The target is a CENP-V/GFA domain-containing protein: MTFPQAFLGSCLCGAVIYQINSRPKALSHCHCSQCRKSHGAAFASYGSVPSADLQLLQGADDIKAYRSSEEVLRQFCSHCGSSLFWSRRQGEFADWISIALGTLDTPFTSDKQKHVEVLSKASWYDIQDHWPQRQSSSIE

The starting binder is a nanobody (VHH): QLQLVESGGGLVQAGGSLRLSCTASGSPFLWGWFRQGPGKEREFVAVIVVSTDKTYYVDSVKGRFTISRDNAKNTLYLQMNSLKSEDTAVYYCAAKQRGGGGYYYWGKGTRVTVSS

This is the structural model for those sequences.
């Protein structure tokens, strides 16, 4: 039996360091207004792992959380502001955590990505890649 | 910018030891080793936080590998003991430097081959 590959991540200032023990899945570029505001960016890029595969190596006390809706928790470094994790409070995905991919220190590639919430896309940004695009409010 | 020069790789029999070195031209604050085995993606091995000298290891190397540094020589070491065939990889030195960029800087890598 081989150990799973480990990926290292950290915030900008280095106070928070984490390890993930599985490859991030369901890579998405979210254009919703909450993601744009929380990251100060045209979109936020996330990949998801089971919560059990995330290990905080240091800096648990340096993580602040903001509940941006009843279901969504957004965690970031209290010192430098780096967005780190996104998670749901309950439901079928409550045992998963999404990693803000810009904080990964271990490079990896993915041939399966998507843009989501594109109806809320920043007016100053045009998507130039060929990844699938999903509109917001797809919850009919 | 931060430059990293690794050395110390080679061929070694299983159970043997090797010491890798990495000399930096700048002032790393988060400094570590990563590796890429045949057909695999690059993975974390060990990291040291320079200001506190706290160290962290992937579970598969705990007790066998020791990361350390010599501040006077601005050099990072990886002492690898009890080497196994699964430790065969190209080993990369990587560092973050203060100054706002946040990017990891990478060495060219040094090959370690563990024969059984």
């Amino acid at each position: 039996m081989t150990f799973p590959q480990a990926f290292l991540g950290s915030c900008l200032c280095g106070a928070v360091i984490y390890q993930i023990n599985s490859r991030p899945k369901a890579l998405s570029h979210c254009h919703c207004s909450q993601c744009r505001k929380s990251h100060g960016a045209a979109f936020a890029s996330y990949g998801s792992v089971p919560s059990a595969d995330l290990q905080l190596l240091q800096g648990a006390d340096d993580i602040k959380a903001y509940r941006s809706s009843e279901e969504v928790l957004r965690q970031f470094c209290s010192h430098c502001g780096s967005s780190l994790f996104w998670s749901r409070r309950q439901g079928e995905f409550a045992d998963w955590i999404s990693i803000a991919l810009g904080t990964l220190d271990t490079p990896f590639t993915s041939d399966k990505q998507k843009h989501v919430e594109v109806l809320s896309k920043a007016s100053w940004y045009d998507i130039q890649d060929h990844w699938p695009q999903r509109q917001s409010s797809s919850i009919e | 910018q931060l430059q990293l020069v690794e050395s110390g790789g080679g061929l070694v029999q299983a159970g043997g030891s090797l010491r890798l070195s990495c000399t930096a031209s700048g002032s790393p604050f988060l400094w570590g080793w990563f590796r890429q085995g045949p057909g695999k993606e690059r993975e974390f091995v060990a990291v040291i936080v320079v200001s506190t000298d706290k160290t962290y290891y992937v579970d598969s190397v705990k007790g066998r590998f020791t990361i350390s540094r010599d501040n006077a020589k601005n050099t990072l070491y990886l002492q690898m003991n009890s080497l196994k065939s699964e430790d065969t990889a190209v080993y990369y030195c990587a560092a973050k430097q203060r100054g706002g960029g946040g990017y990891y800087y990478w060495g060219k890598g040094t090959r370690v081959t563990v024969s059984s």

Residues are numbered sequentially along each chain, not by an antibody scheme. All structures and binding effects described here come from computation and have not been measured in a laboratory.

The site combines target strand residues, including L8, S10, C11, I17, Q19, L57 and Q58, with loops around A6, C13, R23 and D105 to P107. In the starting model, binder F29 and L30, in CDR1, rest against target C13 and I17 respectively. Binder Y56, at the end of CDR2, lies on target L57 and Q58, while K96 and Y104, in CDR3, both meet target D105.

The binder's framework also takes part. Its F34 covers target L8 and T106, its F44 pairs with the backbone of target A6 and touches L8 and Q19, its E41 forms a salt bridge with target R23, and its R42 and W106 sit against target P107. The starting design serves as the first lead.

## Variant 1: F29Y

F29Y scores below the starting design. Binder F29 lies against target C13, and the swap adds a hydroxyl to its ring. The variant cannot be placed on the target with confidence, so a poor fit for that polar group is only a possible explanation.

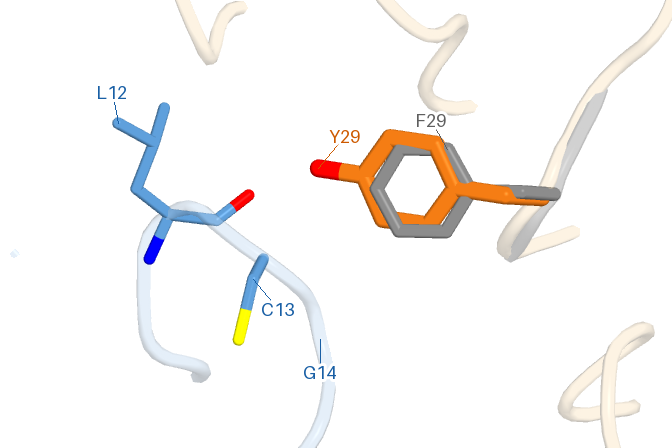
F29Y is overlaid on the earlier pose near target L12, C13 and G14, with the old side chain gray, the new one orange and target residues blue. Here and below, any dashes link polar atoms that lie close in one sampled model; the description keeps to bonds found in a majority of the models.

## Variant 2: L30V

L30V is predicted to be strongly deleterious. Binder L30 makes a hydrophobic contact with target I17, and no reliable complex emerges with valine. The shorter, beta-branched side chain may fail to reach the target strand.

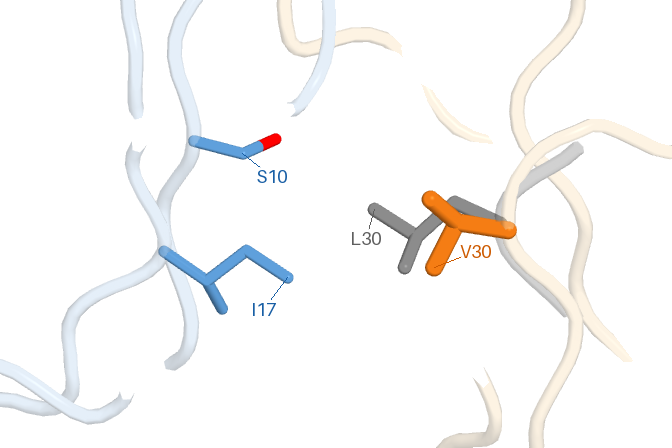
L30V is overlaid on the earlier pose beside target S10 and I17.

## Variant 3: Y56N

With Y56N, the binder is predicted to bind worse. The tyrosine rests on target L57 and Q58 and hydrogen-bonds to Q58. Asparagine can also form hydrogen bonds but lacks the ring's reach and surface. That may account for the loss, although the variant's placement is uncertain.

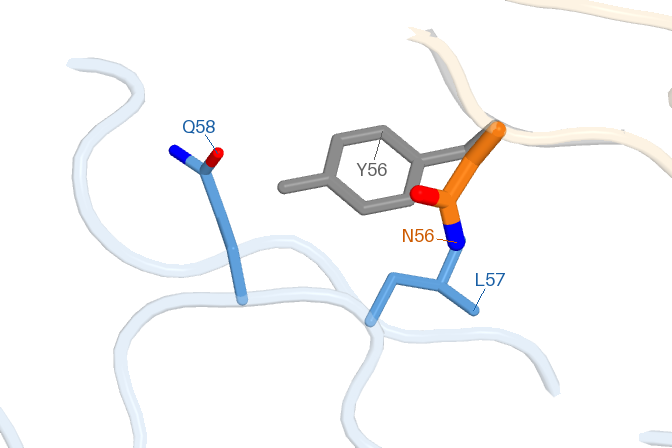
Y56N is superimposed on the earlier pose with target L57 and Q58.

## Variant 4: V49L

The CDR2 swap V49L scores below the current lead, still the starting design. Binder V49 only grazes target I17 and Q58. A longer side chain could in principle add contact, but leucine yields no dependable binding geometry, and the light original contacts do not explain why.

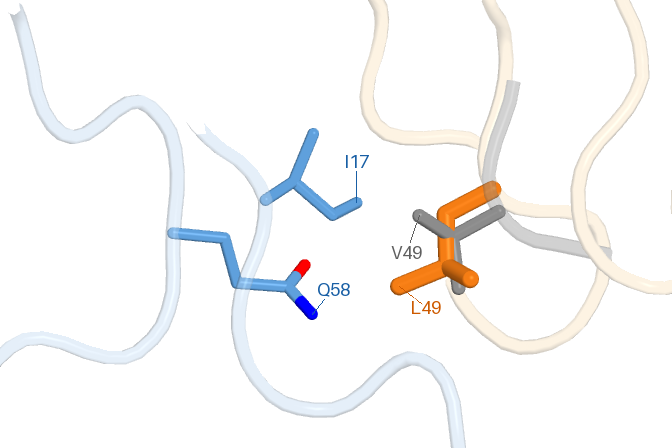
V49L is shown with target I17 and Q58.

## Variant 5: L30F

L30F scores far below the current lead. An aromatic ring replaces the leucine that sits on target I17, and the model no longer settles on a trustworthy complex. Since both a smaller and a larger hydrophobic residue fare badly, the position appears to depend on the shape of leucine.

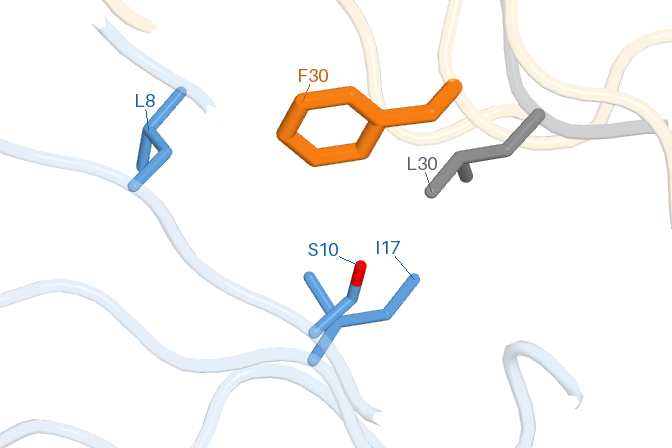
L30F appears alongside target L8, S10 and I17.

## Variant 6: G102A

G102A is predicted to bind much worse. Binder G102 ends a run of glycines in CDR3 and makes only glancing contact with target L12, while the alanine variant has no well-defined placement. The loop may need a backbone conformation that favors glycine, or may lack room for a methyl group. The contacts do not settle the question.

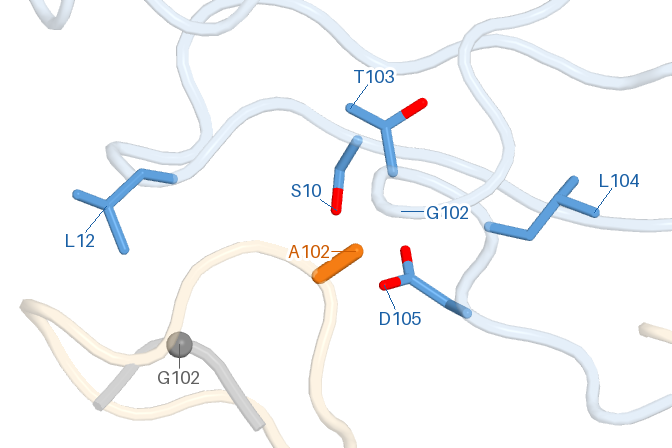
Binder swap G102A is overlaid on the earlier pose near target S10, L12 and G102 to D105.

## Variant 7: K96H

K96H is predicted to be roughly neutral and is not retained. Binder K96 hydrogen-bonds to target S10 and the backbone of C11, and forms a salt bridge with target D105. Histidine gives up these interactions and merely brushes target L12. The contacts do not explain why this costs so little.

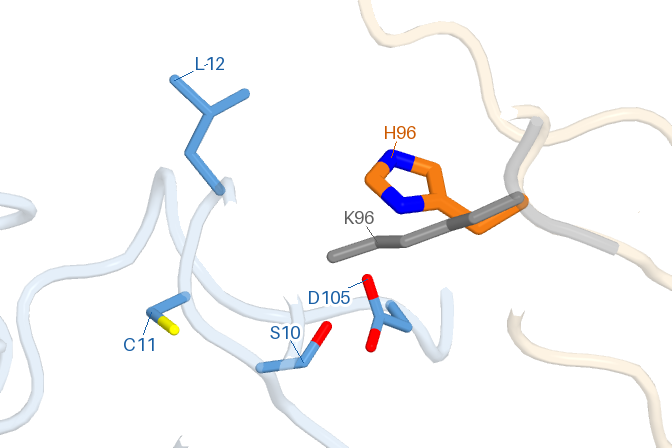
K96H is shown with target S10, C11, L12 and D105.

## Variant 8: Y104F

Y104F scores above the starting design and becomes the current lead. Binder Y104 lies against target D105, and phenylalanine keeps that contact while also reaching target L8. Removing the hydroxyl plausibly lets the ring settle more comfortably beside this hydrophobic strand residue.

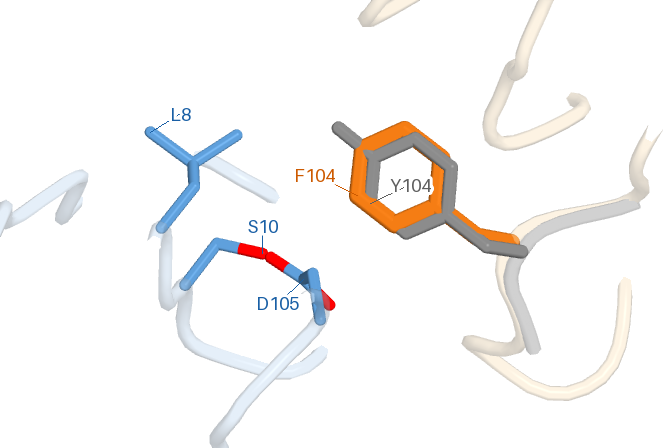
Y104F is drawn beside target L8, S10 and D105.

## Variant 9: K96N

Added to the Y104F lead, K96N is predicted to be deleterious. The lysine's bonds to target S10, C11 and D105 disappear, and asparagine finds no consistent partner. Binder F29 also loses its contact with target C13. A short, neutral amide probably cannot span the distance that lysine covers.

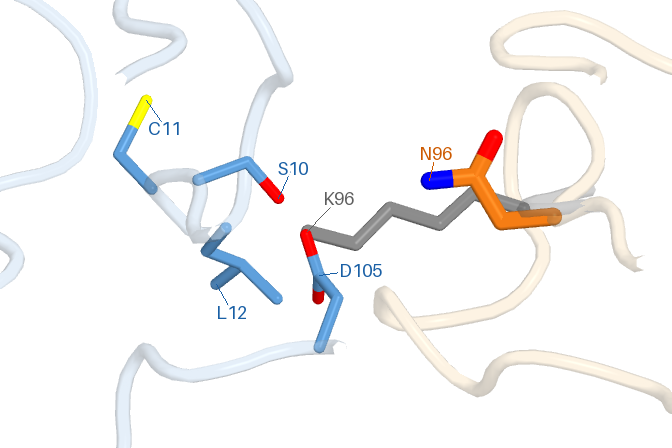
K96N appears with target S10, C11, L12 and D105.

## Variant 10: F29L

F29L scores about level with the current lead, which stays in place. In that lead, binder F29 covers target C13 and G14, whereas leucine only skims C13. Elsewhere, binder V47 gains contact with target L8 as binder F104 loses it. These shifts may offset one another, and a ring does not seem essential at position 29.

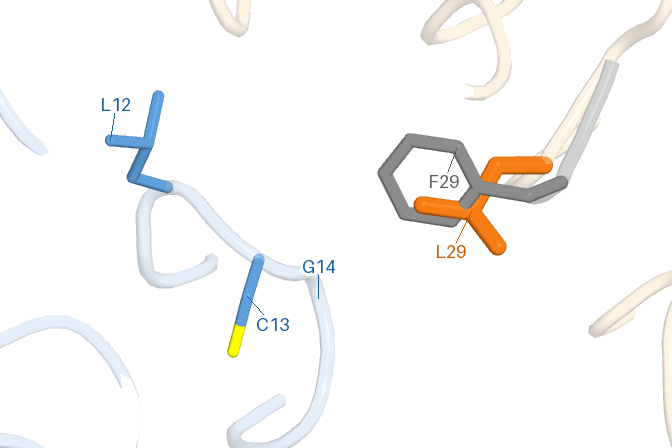
F29L is shown next to target L12, C13 and G14.

## Variant 11: F104D

F104D is predicted to bind far worse. The binder loses the ring that rests on target L8 and D105, and no convincing complex is found. Aspartate would put a negative charge beside both a hydrophobic residue and another carboxylate, a likely mismatch with each.

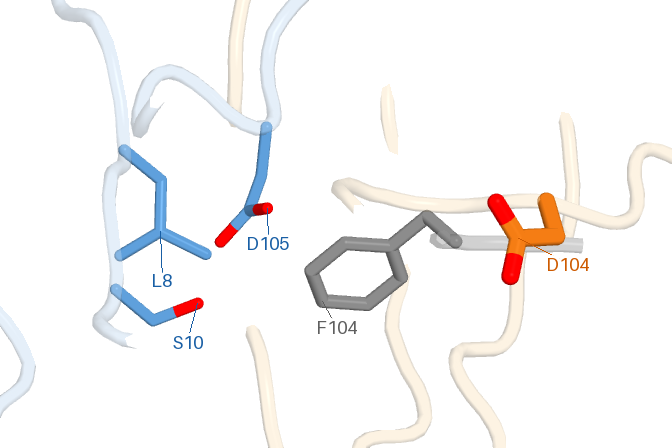
F104D is drawn with target L8, S10 and D105.

## Variant 12: F104R

F104R scores far below the current lead. Although arginine could in principle pair with target D105, the phenylalanine's contacts with L8 and D105 give way to an uncertain arrangement. Together with F104D, this suggests that binder position 104 tolerates neither charge, perhaps because a partly buried charged group loses too much contact with water.

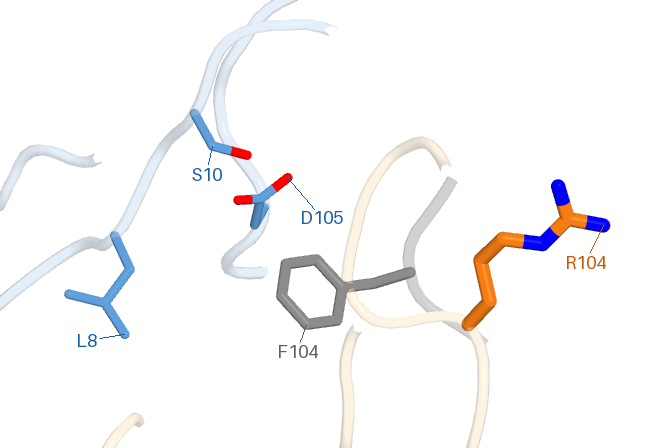
F104R is shown beside target L8, S10 and D105.

## Variant 13: Y56L

The predicted effect of Y56L is deleterious. In the current lead, binder Y56 lies on target L57 and hydrogen-bonds to its backbone and to Q58. The variant docks differently, with leucine against target A6, F7 and L8. Tyrosine may therefore help set the binder's orientation by combining a broad ring with a polar tip, which neither leucine nor asparagine does.

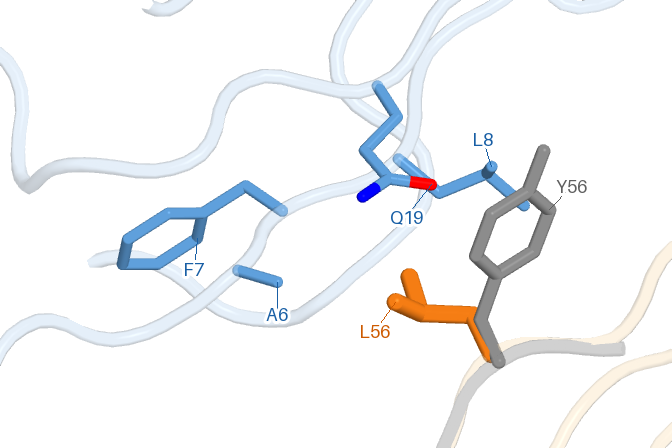
Y56L is shown near target A6, F7, L8 and Q19, with the earlier binder overlaid on the new pose.

## Variant 14: K96R

K96R is predicted to be beneficial, making K96R+Y104F the current lead. Arginine keeps the hydrogen bonds to target S10 and the C11 backbone and extends them to the backbone of L12. The salt bridge to target D105 is lost, as is the contact between binder F29 and target C13.

The long side chain and broad guanidinium group seem well suited to donating hydrogen bonds along this stretch. Both this result and the neutral K96H suggest that the salt bridge is dispensable.

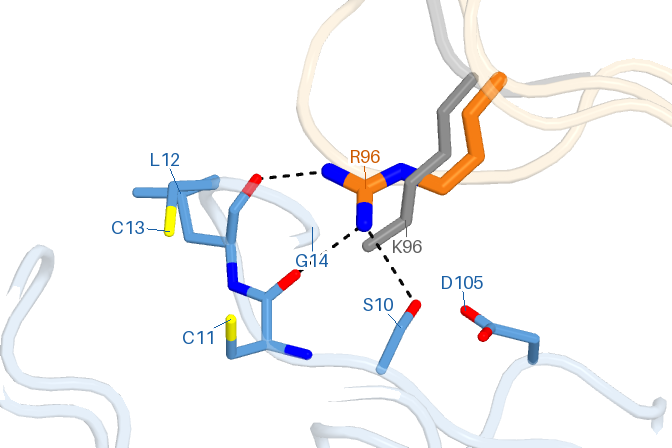
K96R is drawn with target S10 to G14 and D105.

## Variant 15: F104M

F104M is predicted to bind better and is carried forward alongside K96R. Methionine stays against target D105 but gives up the contact with L8, which binder L30 and V47 now touch. Binder F29 gains contact with target G14, while binder F44 loses its backbone pairing with target A6. A flexible, nonpolar side chain may let the wider interface settle, so the benefit could arise away from the swap itself.

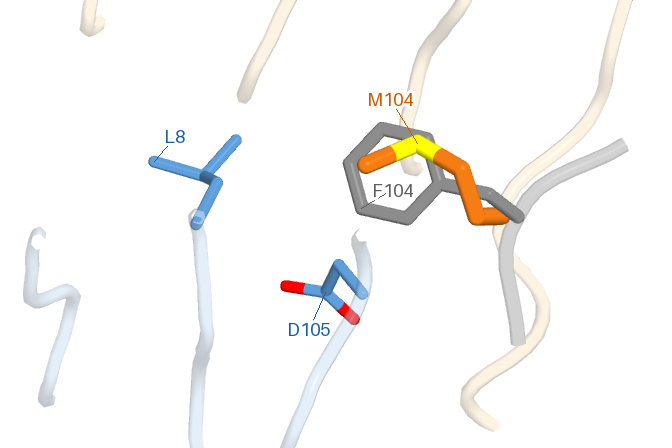
F104M appears beside target L8 and D105.

## Variant 16: M104E

M104E scores far below the current lead, so methionine stays. Glutamate still lies against target D105, but now brings like charges close together. Binder L30, E41 and V49 lose their respective interactions with target L8, T109 and I17. Hydrogen bonds return between binder F44 and target A6 and between binder Y56 and target Q58, without making up the difference. Repulsion is a likely contributor, on top of the apparent cost of any charge here.

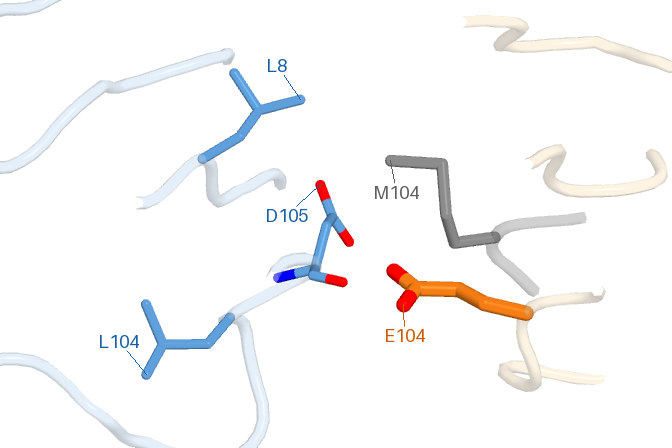
Binder swap M104E is shown with target L8, L104 and D105.

## The resulting design and the target's preferences

The best design overall is K96R+Y104M, which is predicted to bind far better than the start: QLQLVESGGGLVQAGGSLRLSCTASGSPFLWGWFRQGPGKEREFVAVIVVSTDKTYYVDSVKGRFTISRDNAKNTLYLQMNSLKSEDTAVYYCAARQRGGGGYMYWGKGTRVTVSS

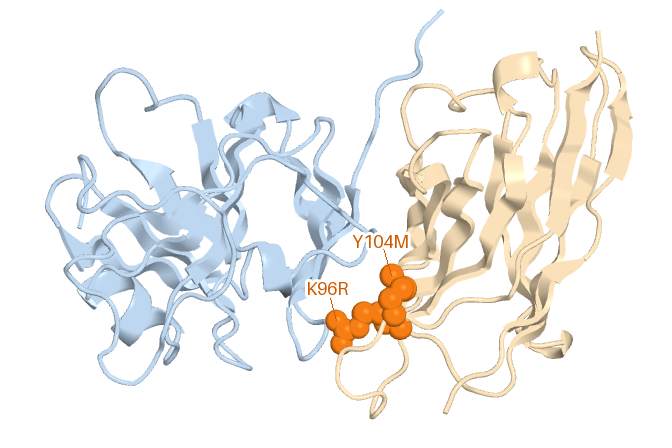
The final complex is shown with the target pale blue, the binder pale orange and the side chains changed by K96R+Y104M as orange spheres.

The predictions favor a long hydrogen-bond donor at binder position 96, best supplied by arginine reaching target S10 and the backbone of C11 and L12. At position 104 they favor an uncharged, nonpolar side chain, with methionine ahead of phenylalanine and phenylalanine ahead of tyrosine. Despite the nearby target D105, arginine joins aspartate and glutamate as a residue to avoid there.

The modelled hydrophobic center is target L8 and I17, covered by binder L30, F34, F44, V47 and V49. Leucine is strongly preferred to valine or phenylalanine at 30, and valine is preferred to leucine at 49. The predictions also favor keeping tyrosine at 56, against target L57, and glycine at 102. Position 29, by target C13 and G14, accepts phenylalanine or leucine but does worse with tyrosine.

Around this center, binder E41 bonds to target R23 and T109, and binder S51 to target Q58, while binder V58, S60 and W106 rest on target A6, F3 and P107 respectively. These positions, like F34, F44 and V47, are untested, so their preferences remain open. Overall, the predictions favor closely fitted nonpolar side chains over the target's L8 and I17, hydrogen-bond donors along its S10 to L12 stretch, and no charge at binder position 104.